The target was a DUF2255 family protein from Lactobacillaceae.

Target sequence: MWTQEELDAIDQEDSLFISIPNAEGKMHKPTYIWGVSSNGSFYARGASGVTSKWYQAALVAKKAHIVIGSVEKDVILEFPTDIKTKINVDKAFRQKYNSYLDLMTSEAVSAATVKMIPIN

Starting nanobody: EVQLLESGGGLVQPGGSLRLSCAASGFSVSLGVMSWVRQAPGKGPEWVSGIPSSDSPGYYADSVKGRFTISRDNSKNTLYLQMNSLRAEDTAVYYCARENGLKTDDPYAYRGQGTLVTVSS

Computed backbone of the complex, before any changes:
Amino acid sequence: MWTQEELDAIDQEDSLFISIPNAEGKMHKPTYIWGVSSNGSFYARGASGVTSKWYQAALVAKKAHIVIGSVEKDVILEFPTDIKTKINVDKAFRQKYNSYLDLMTSEAVSAATVKMIPIN
Amino acid sequence: EVQLLESGGGLVQPGGSLRLSCAASGFSVSLGVMSWVRQAPGKGPEWVSGIPSSDSPGYYADSVKGRFTISRDNSKNTLYLQMNSLRAEDTAVYYCARENGLKTDDPYAYRGQGTLVTVSS
Repeated sequence: MWTQEELDAIDQEDSLFISIPNAEGKMHKPTYIWGVSSNGSFYARGASGVTSKWYQAALVAKKAHIVIGSVEKDVILEFPTDIKTKINVDKAFRQKYNSYLDLMTSEAVSAATVKMIPIN
Repeated sequence: EVQLLESGGGLVQPGGSLRLSCAASGFSVSLGVMSWVRQAPGKGPEWVSGIPSSDSPGYYADSVKGRFTISRDNSKNTLYLQMNSLRAEDTAVYYCARENGLKTDDPYAYRGQGTLVTVSS
């Protein structure tokens, strides 16, 4: 479960990075992503939609390491498709960012929504 | 330390072309939102083009769509702007920037000193 301090960092930090293990557990170089908090959870989207390379790797691995400023966390990945999550995550992107909002909230990009669940 | 150095500006006739380069150090151009911003004399900065992620296409202001092409070469840690069909209104100092996308911050806090492009009418 994300702490309030971690959720605040997500909302205030531009520089979020994800690293996804391959089948042998080796982590690849971090990928810069955009991410938001919504209803106590952390979400990210691939700007190229479902064809983005980090998103495709995430679908296979279902786990990742993330860096949000000074916060580092291992996470399990879920891939929500329900309309309530889409609406809430769209709102969170529009509250946090000032550019690329039509892209990041588009149907194509919202299809690549990833929910991140911390591992202790 | 993050540093950005623009080059490739100069004097060009209307209809001409220039290719701007931006050499980055202290970070990888693939690990940030990279953009070109221009500032004409007496005006505020105007966003020209950007790449929002390492695997996304370039995006463009309406005023330059179809004429300008943004690209990056990760092996050289360099961002490019190919400018074709230049017009007098493209005259400006061009900056490359690593954007901070947050609503509350200066989006162009990390930018270079700029390169002057002059398009003579």

All structures and binding effects described here were computed rather than measured, and they could be mistaken.

The first step, Gly32Met in the nanobody's CDR1 (numbered sequentially along the chain), was predicted to be damaging. It put a long side chain where there had been none. Neither version could be placed reliably on the target, so no contact explained the loss, and the starting design remained the parent.

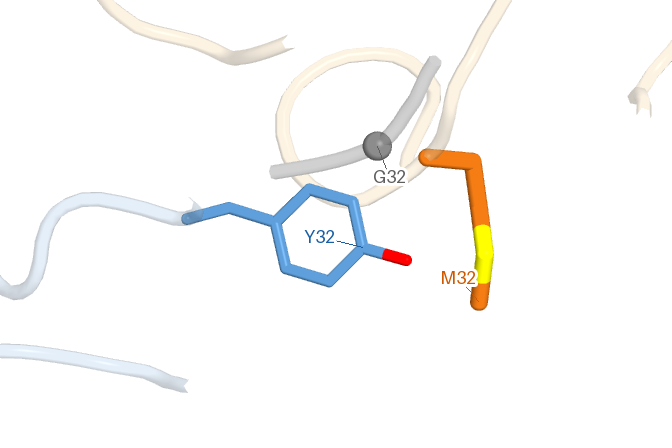
Gly32Met near target Tyr32, with the old residue in gray, the new one in orange and the target's residues in blue. Only one of the repeated predictions is pictured each time, with dashes for its possible hydrogen bonds; the text counts only contacts that most of the models share.

Leu31Phe/Gly101Asp/Leu102Asp reduced predicted binding. CDR1 gained an aromatic ring and CDR3 gained neighboring negative charges, but the binding mode stayed uncertain and no single mutation could be blamed.

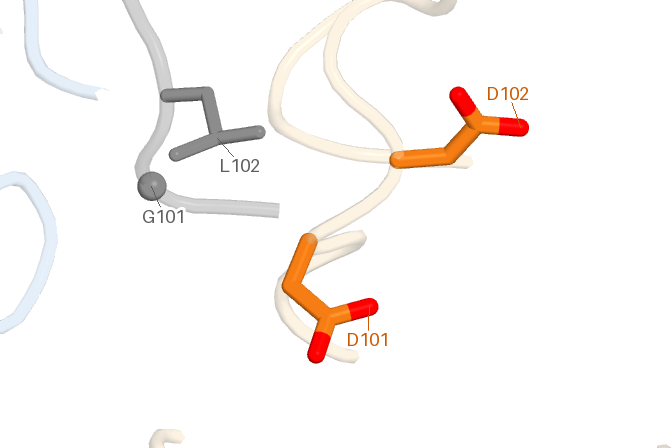
Gly101Asp and Leu102Asp, with the old binder laid onto the new pose and no target residue close enough to draw.

With Tyr59Ser, in CDR2, the nanobody was predicted to bind worse. Serine kept a hydroxyl but gave up the broad ring. That may have removed useful packing surface, although there was no dependable complex to confirm it.

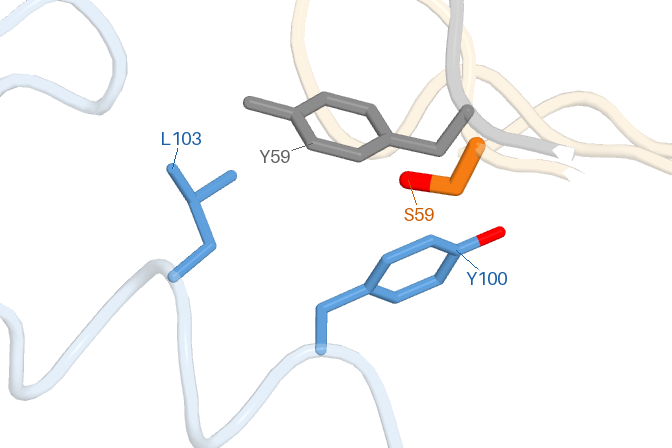
Tyr59Ser with target Tyr100 and Leu103.

Ser53Arg/Tyr59Asn/Gly101Pro was predicted to be deleterious. CDR2 gained a charge and lost its tyrosine, while proline restricted the CDR3 backbone. Their effects could not be separated, and the interface remained unresolved.

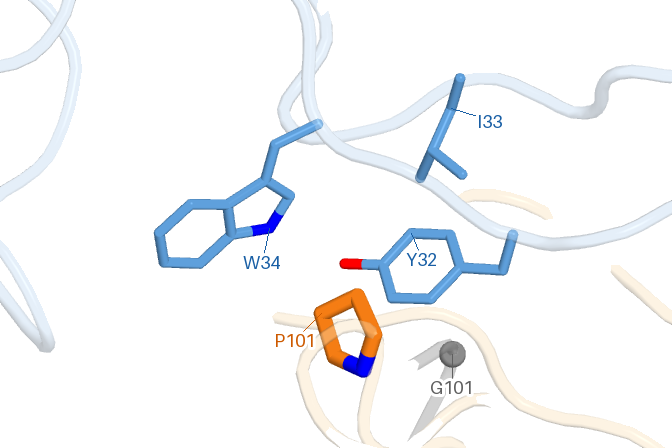
Gly101Pro with target Tyr32, Ile33 and Trp34, the old binder overlaid on the new pose.

Predicted affinity decreased with Pro52Ile/Tyr59Leu/Leu102Asp. This step put branched aliphatic residues into CDR2 and traded a CDR3 leucine for an acid. Again the models offered no trustworthy contacts to interpret.

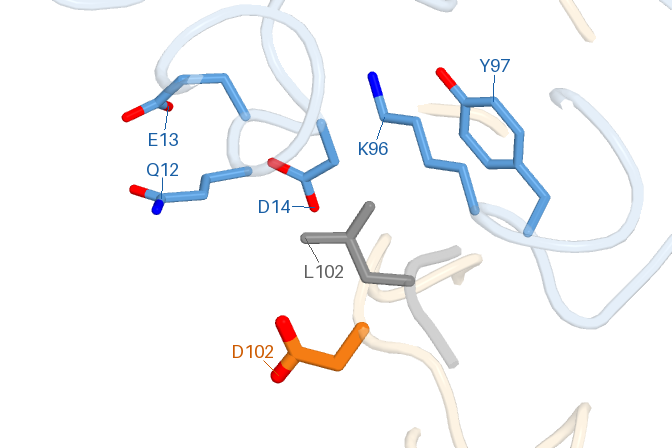
Leu102Asp with target Gln12, Glu13, Asp14, Lys96 and Tyr97.

Val33Ile/Gly50Asn/Ser54Asp was predicted to be damaging. It added bulk in CDR1 and an amide and an acid in CDR2, without settling how the nanobody sat on the target.

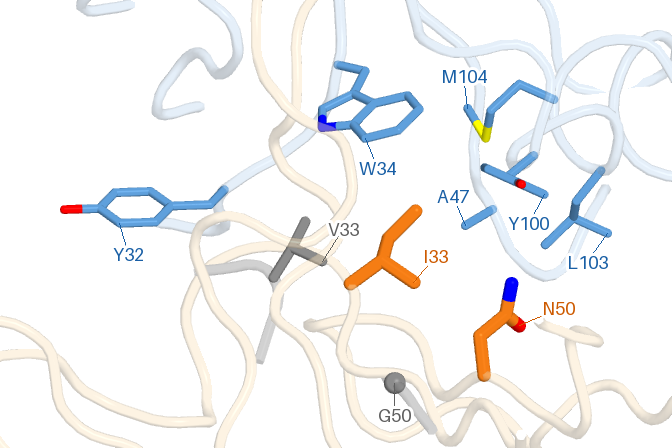
Val33Ile and Gly50Asn with target residues including Tyr32, Trp34 and Tyr100.

Val33Ala/Tyr59Asp/Arg98His lowered predicted binding. Each CDR had a side chain shortened, which may have cost packing or reach, but the placement was too uncertain to tell.

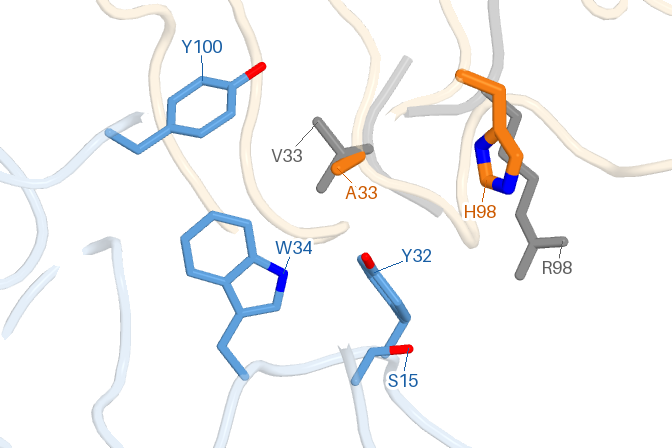
Val33Ala and Arg98His with target Ser15, Tyr32, Trp34 and Tyr100.

Ser30Asp, in CDR1, was predicted to be neutral. Whereas the parent had no reliable placement, Asp30 was modelled in a salt bridge with target Lys29. Charge pairs can contribute little when water competes for both partners, which may have applied here. The parent did not change.

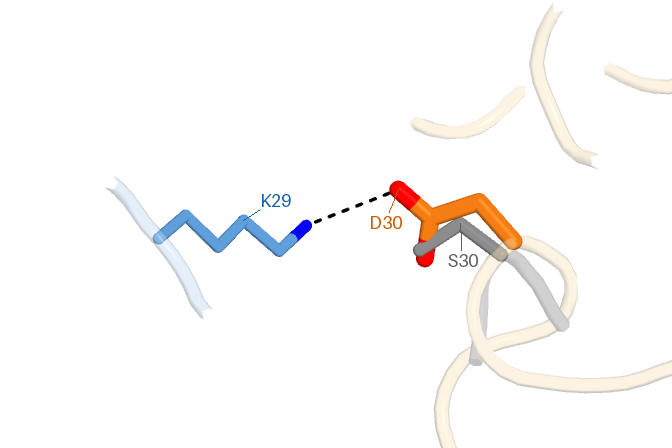
Ser30Asp with target Lys29.

The Gly32Tyr/Val33Met/Gly50Ile variant was predicted to bind worse. Every mutation enlarged a residue in CDR1 or CDR2, so crowding was a possible cause, though no credible interface emerged to show it.

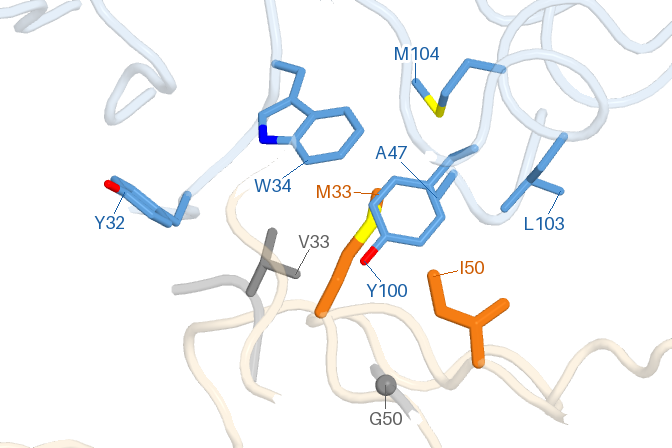
Val33Met and Gly50Ile with target residues including Trp34, Ala47 and Tyr100.

Leu102Tyr decreased predicted affinity. A longer aromatic side chain apparently suited this CDR3 position less well than leucine, for reasons the uncertain models left open.

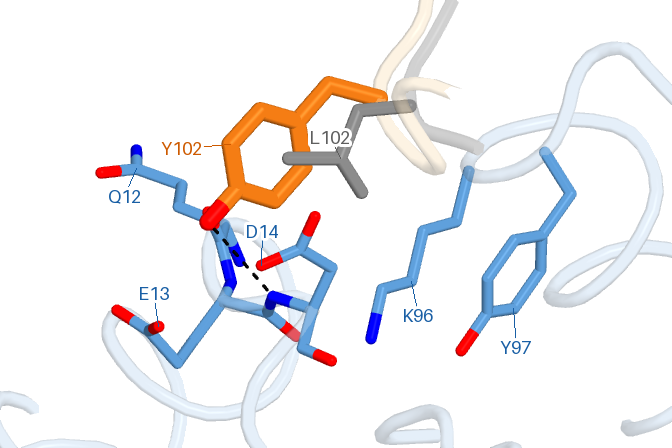
Leu102Tyr with target Gln12, Glu13, Asp14, Lys96 and Tyr97.

Gly32Ile was predicted to be deleterious. The contacts were again unresolved, but a branched side chain had now fared poorly where a flexible one had too, suggesting that CDR1 relied on glycine's small size or backbone freedom.

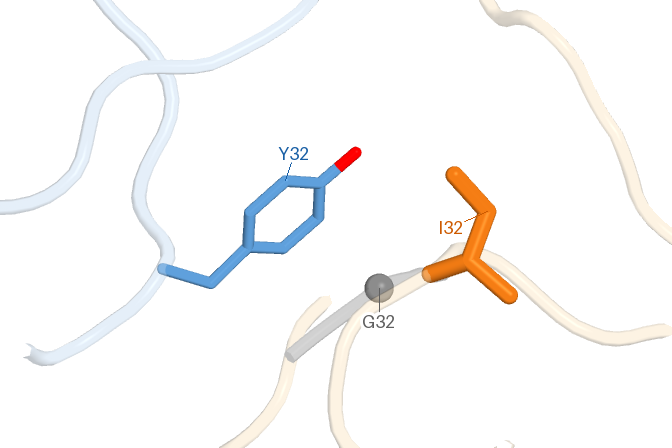
Gly32Ile with target Tyr32.

Ser30Asp/Pro52Ile/Gly101Leu greatly improved predicted binding and replaced the starting design as the parent. The nanobody now had a defined position, with Asp30 paired to target Lys29. In CDR2, Ile52 lay against target Trp34, Ala47, Tyr100 and Leu103, and its backbone hydrogen-bonded to Trp34. Unlike proline, isoleucine has a backbone NH to offer, which may have helped. In CDR3, Leu101 nestled against target Trp34, Tyr97 and Tyr100, while its main chain hydrogen-bonded to target Asp14 and to the backbone of Asn98.

A plausible reading was that the aliphatic side chains together covered an aromatic patch, with the backbone bonds fixing the loops in place. No mutation could take sole credit, however: Ser30Asp alone had been neutral, and Pro52Ile had appeared in a losing combination.

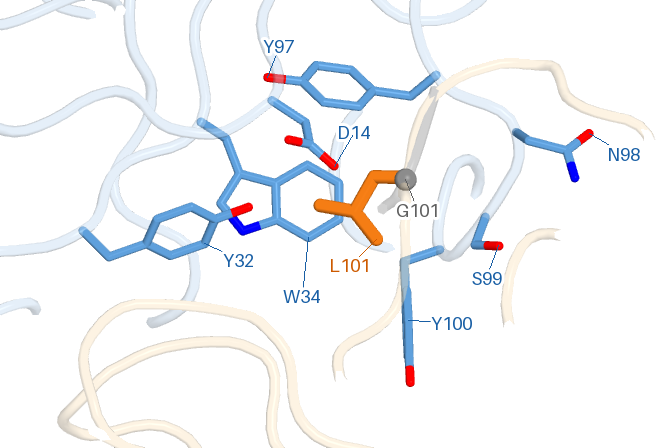
Gly101Leu with target residues including Asp14, Trp34, Tyr97, Asn98 and Tyr100.

On this parent, Gly32Ile was predicted to be damaging. Gly32 had only grazed target Tyr32, and isoleucine merely brushed that residue and Ser15. Meanwhile, binder Val33 lost its packing against target Trp34, and binder Arg98 lost its hydrogen bond to Ser15. The added bulk seemed to disturb its surroundings for little return.

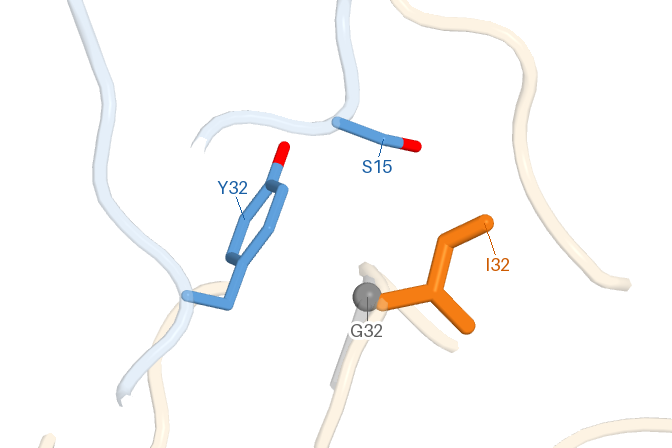
Gly32Ile with target Ser15 and Tyr32.

Asp105Ser, in CDR3, was predicted to be beneficial and was carried into the new parent. Neither residue made a persistent contact with the target, and binder Leu101 even lost its packing against target Tyr100, so the contacts did not explain the gain. Removing the charge may have acted indirectly, through loop shape or electrostatics.

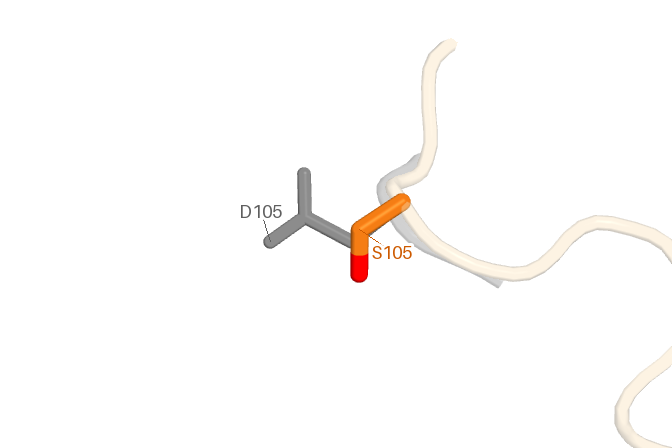
Asp105Ser, with no target residue near enough to draw.

Gly32Met sharply reduced predicted binding. A glancing contact with target Tyr32 gave way to an equally slight one with Ser15, but much changed elsewhere. Binder Trp47 and Glu99 gained hydrogen bonds to target Tyr100, and Ile52 gained packing against target Leu103. In exchange, binder Tyr59 no longer rested on Tyr100, and binder Arg98 and Glu99 lost their bonds to target Ser15 and Ser99, respectively. Replacing this glycine appeared to shift the wider interface, and the new contacts did not compensate.

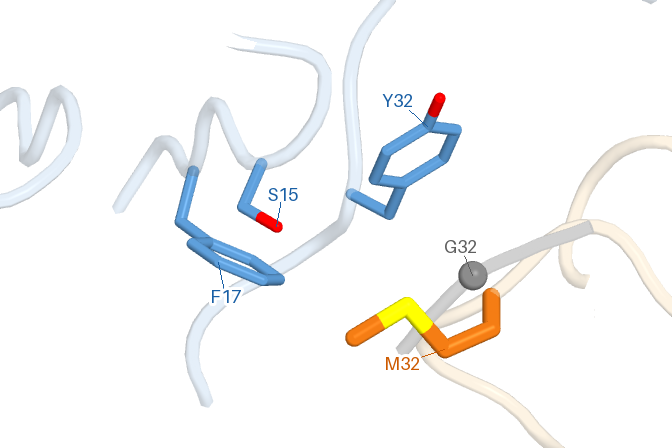
Gly32Met with target Ser15, Phe17 and Tyr32.

With Leu31Met/Leu102Arg/Lys103Arg, the nanobody was predicted to bind far worse. Met31 preserved leucine's packing against target Phe17. Leu102 had lain against target Asp14 and Lys96; Arg102 lay against Gln12 and Lys96, bonded to the backbone of Asp11 and Gln12, and reached Asn98 through its own main chain. Lys103 had bonded to the target backbone at Arg94 and Tyr97 and run alongside Gln95 and Asn98, whereas Arg103 made only a backbone bond to Asn98.

Elsewhere, binder Val33, Trp47 and Ile52 gained contacts, but Asp55, Tyr59 and Arg98 lost theirs with target Ser48, Tyr100 and Ser15, respectively. The bulkier arginines may have displaced CDR3, although neither was tested alone.

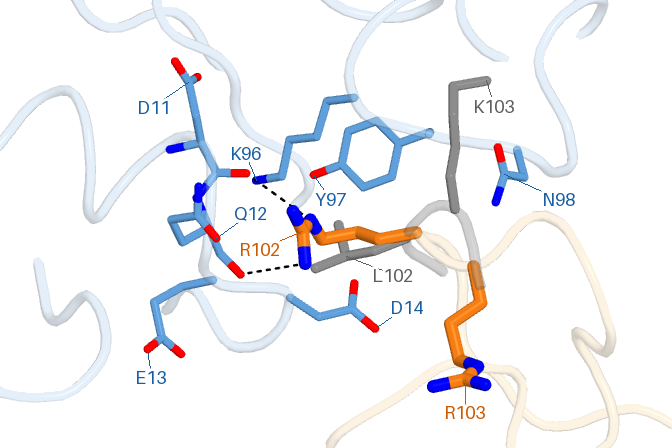
Leu102Arg and Lys103Arg with target residues including Asp11, Gln12, Asp14, Lys96 and Asn98.

Leu31Asp/Ser53Thr/Leu101Phe caused a large decrease in predicted affinity. In the parent, Leu31 rested on target Phe17, Ser53 skimmed target Ala47 and Ser48, and Leu101 fitted against target Trp34 and Tyr97. The mutant could no longer be placed with confidence. A rigid phenyl ring may have been too large for leucine's site, but the other mutations could also have contributed.

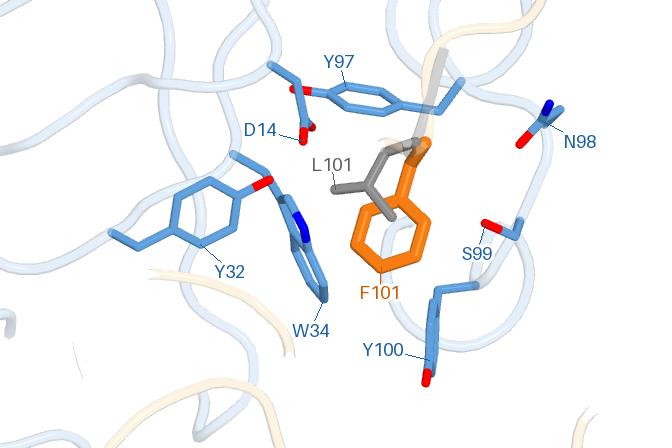
Leu101Phe with target residues including Asp14, Trp34, Tyr97 and Asn98.

Leu31Asp alone was predicted to be tolerated, and the parent was retained. Aspartate lay against target Phe17 as leucine had, so this contact did not seem to require a hydrophobic side chain. The previous loss therefore probably involved Ser53Thr, Leu101Phe or an effect of the combination.

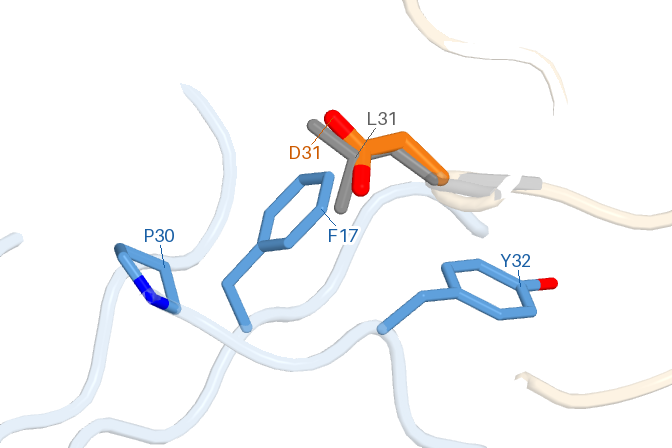
Leu31Asp with target Phe17, Pro30 and Tyr32.

The best design overall carried Ser30Asp/Pro52Ile/Gly101Leu/Asp105Ser. It was predicted to bind far better than the start, with moderate confidence in the modelled interface.

Final sequence: EVQLLESGGGLVQPGGSLRLSCAASGFSVDLGVMSWVRQAPGKGPEWVSGIISSDSPGYYADSVKGRFTISRDNSKNTLYLQMNSLRAEDTAVYYCARENLLKTSDPYAYRGQGTLVTVSS

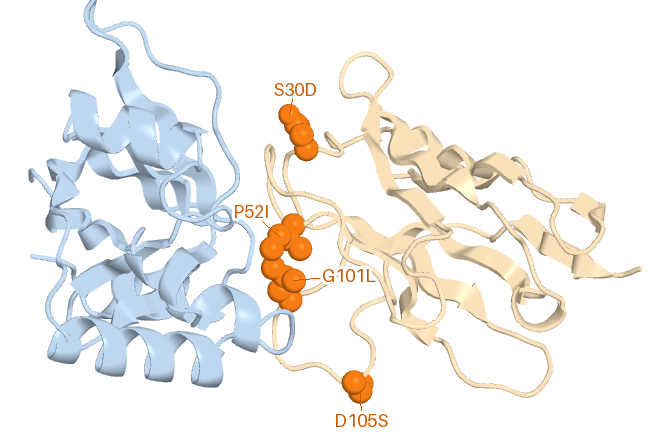
The final complex, with the target in pale blue, the binder in pale orange and the side chains that differ from the start as orange spheres.

For this target, the predictions favored aliphatic side chains at binder positions 52 and 101, with isoleucine and leucine both meeting target Trp34 and anchored by backbone hydrogen bonds. Binder Val33, Tyr59 and framework Trp47 extended the packing over target Tyr32, Tyr100 and Leu103. Polar Asp55, Arg98 and Glu99 on the binder bonded to target serines, while Leu102 and Lys103 held CDR3 along the target's stretch from Arg94 to Asn98. Serine was preferred to aspartate at binder position 105, whereas positions 30 and 31 accepted an acid with little effect.

The predictions argued most consistently against replacing binder Gly32. They also disfavored every variant that replaced Tyr59 or Leu102, and those with aspartate, proline or phenylalanine at position 101, although most of that evidence came from combined mutations.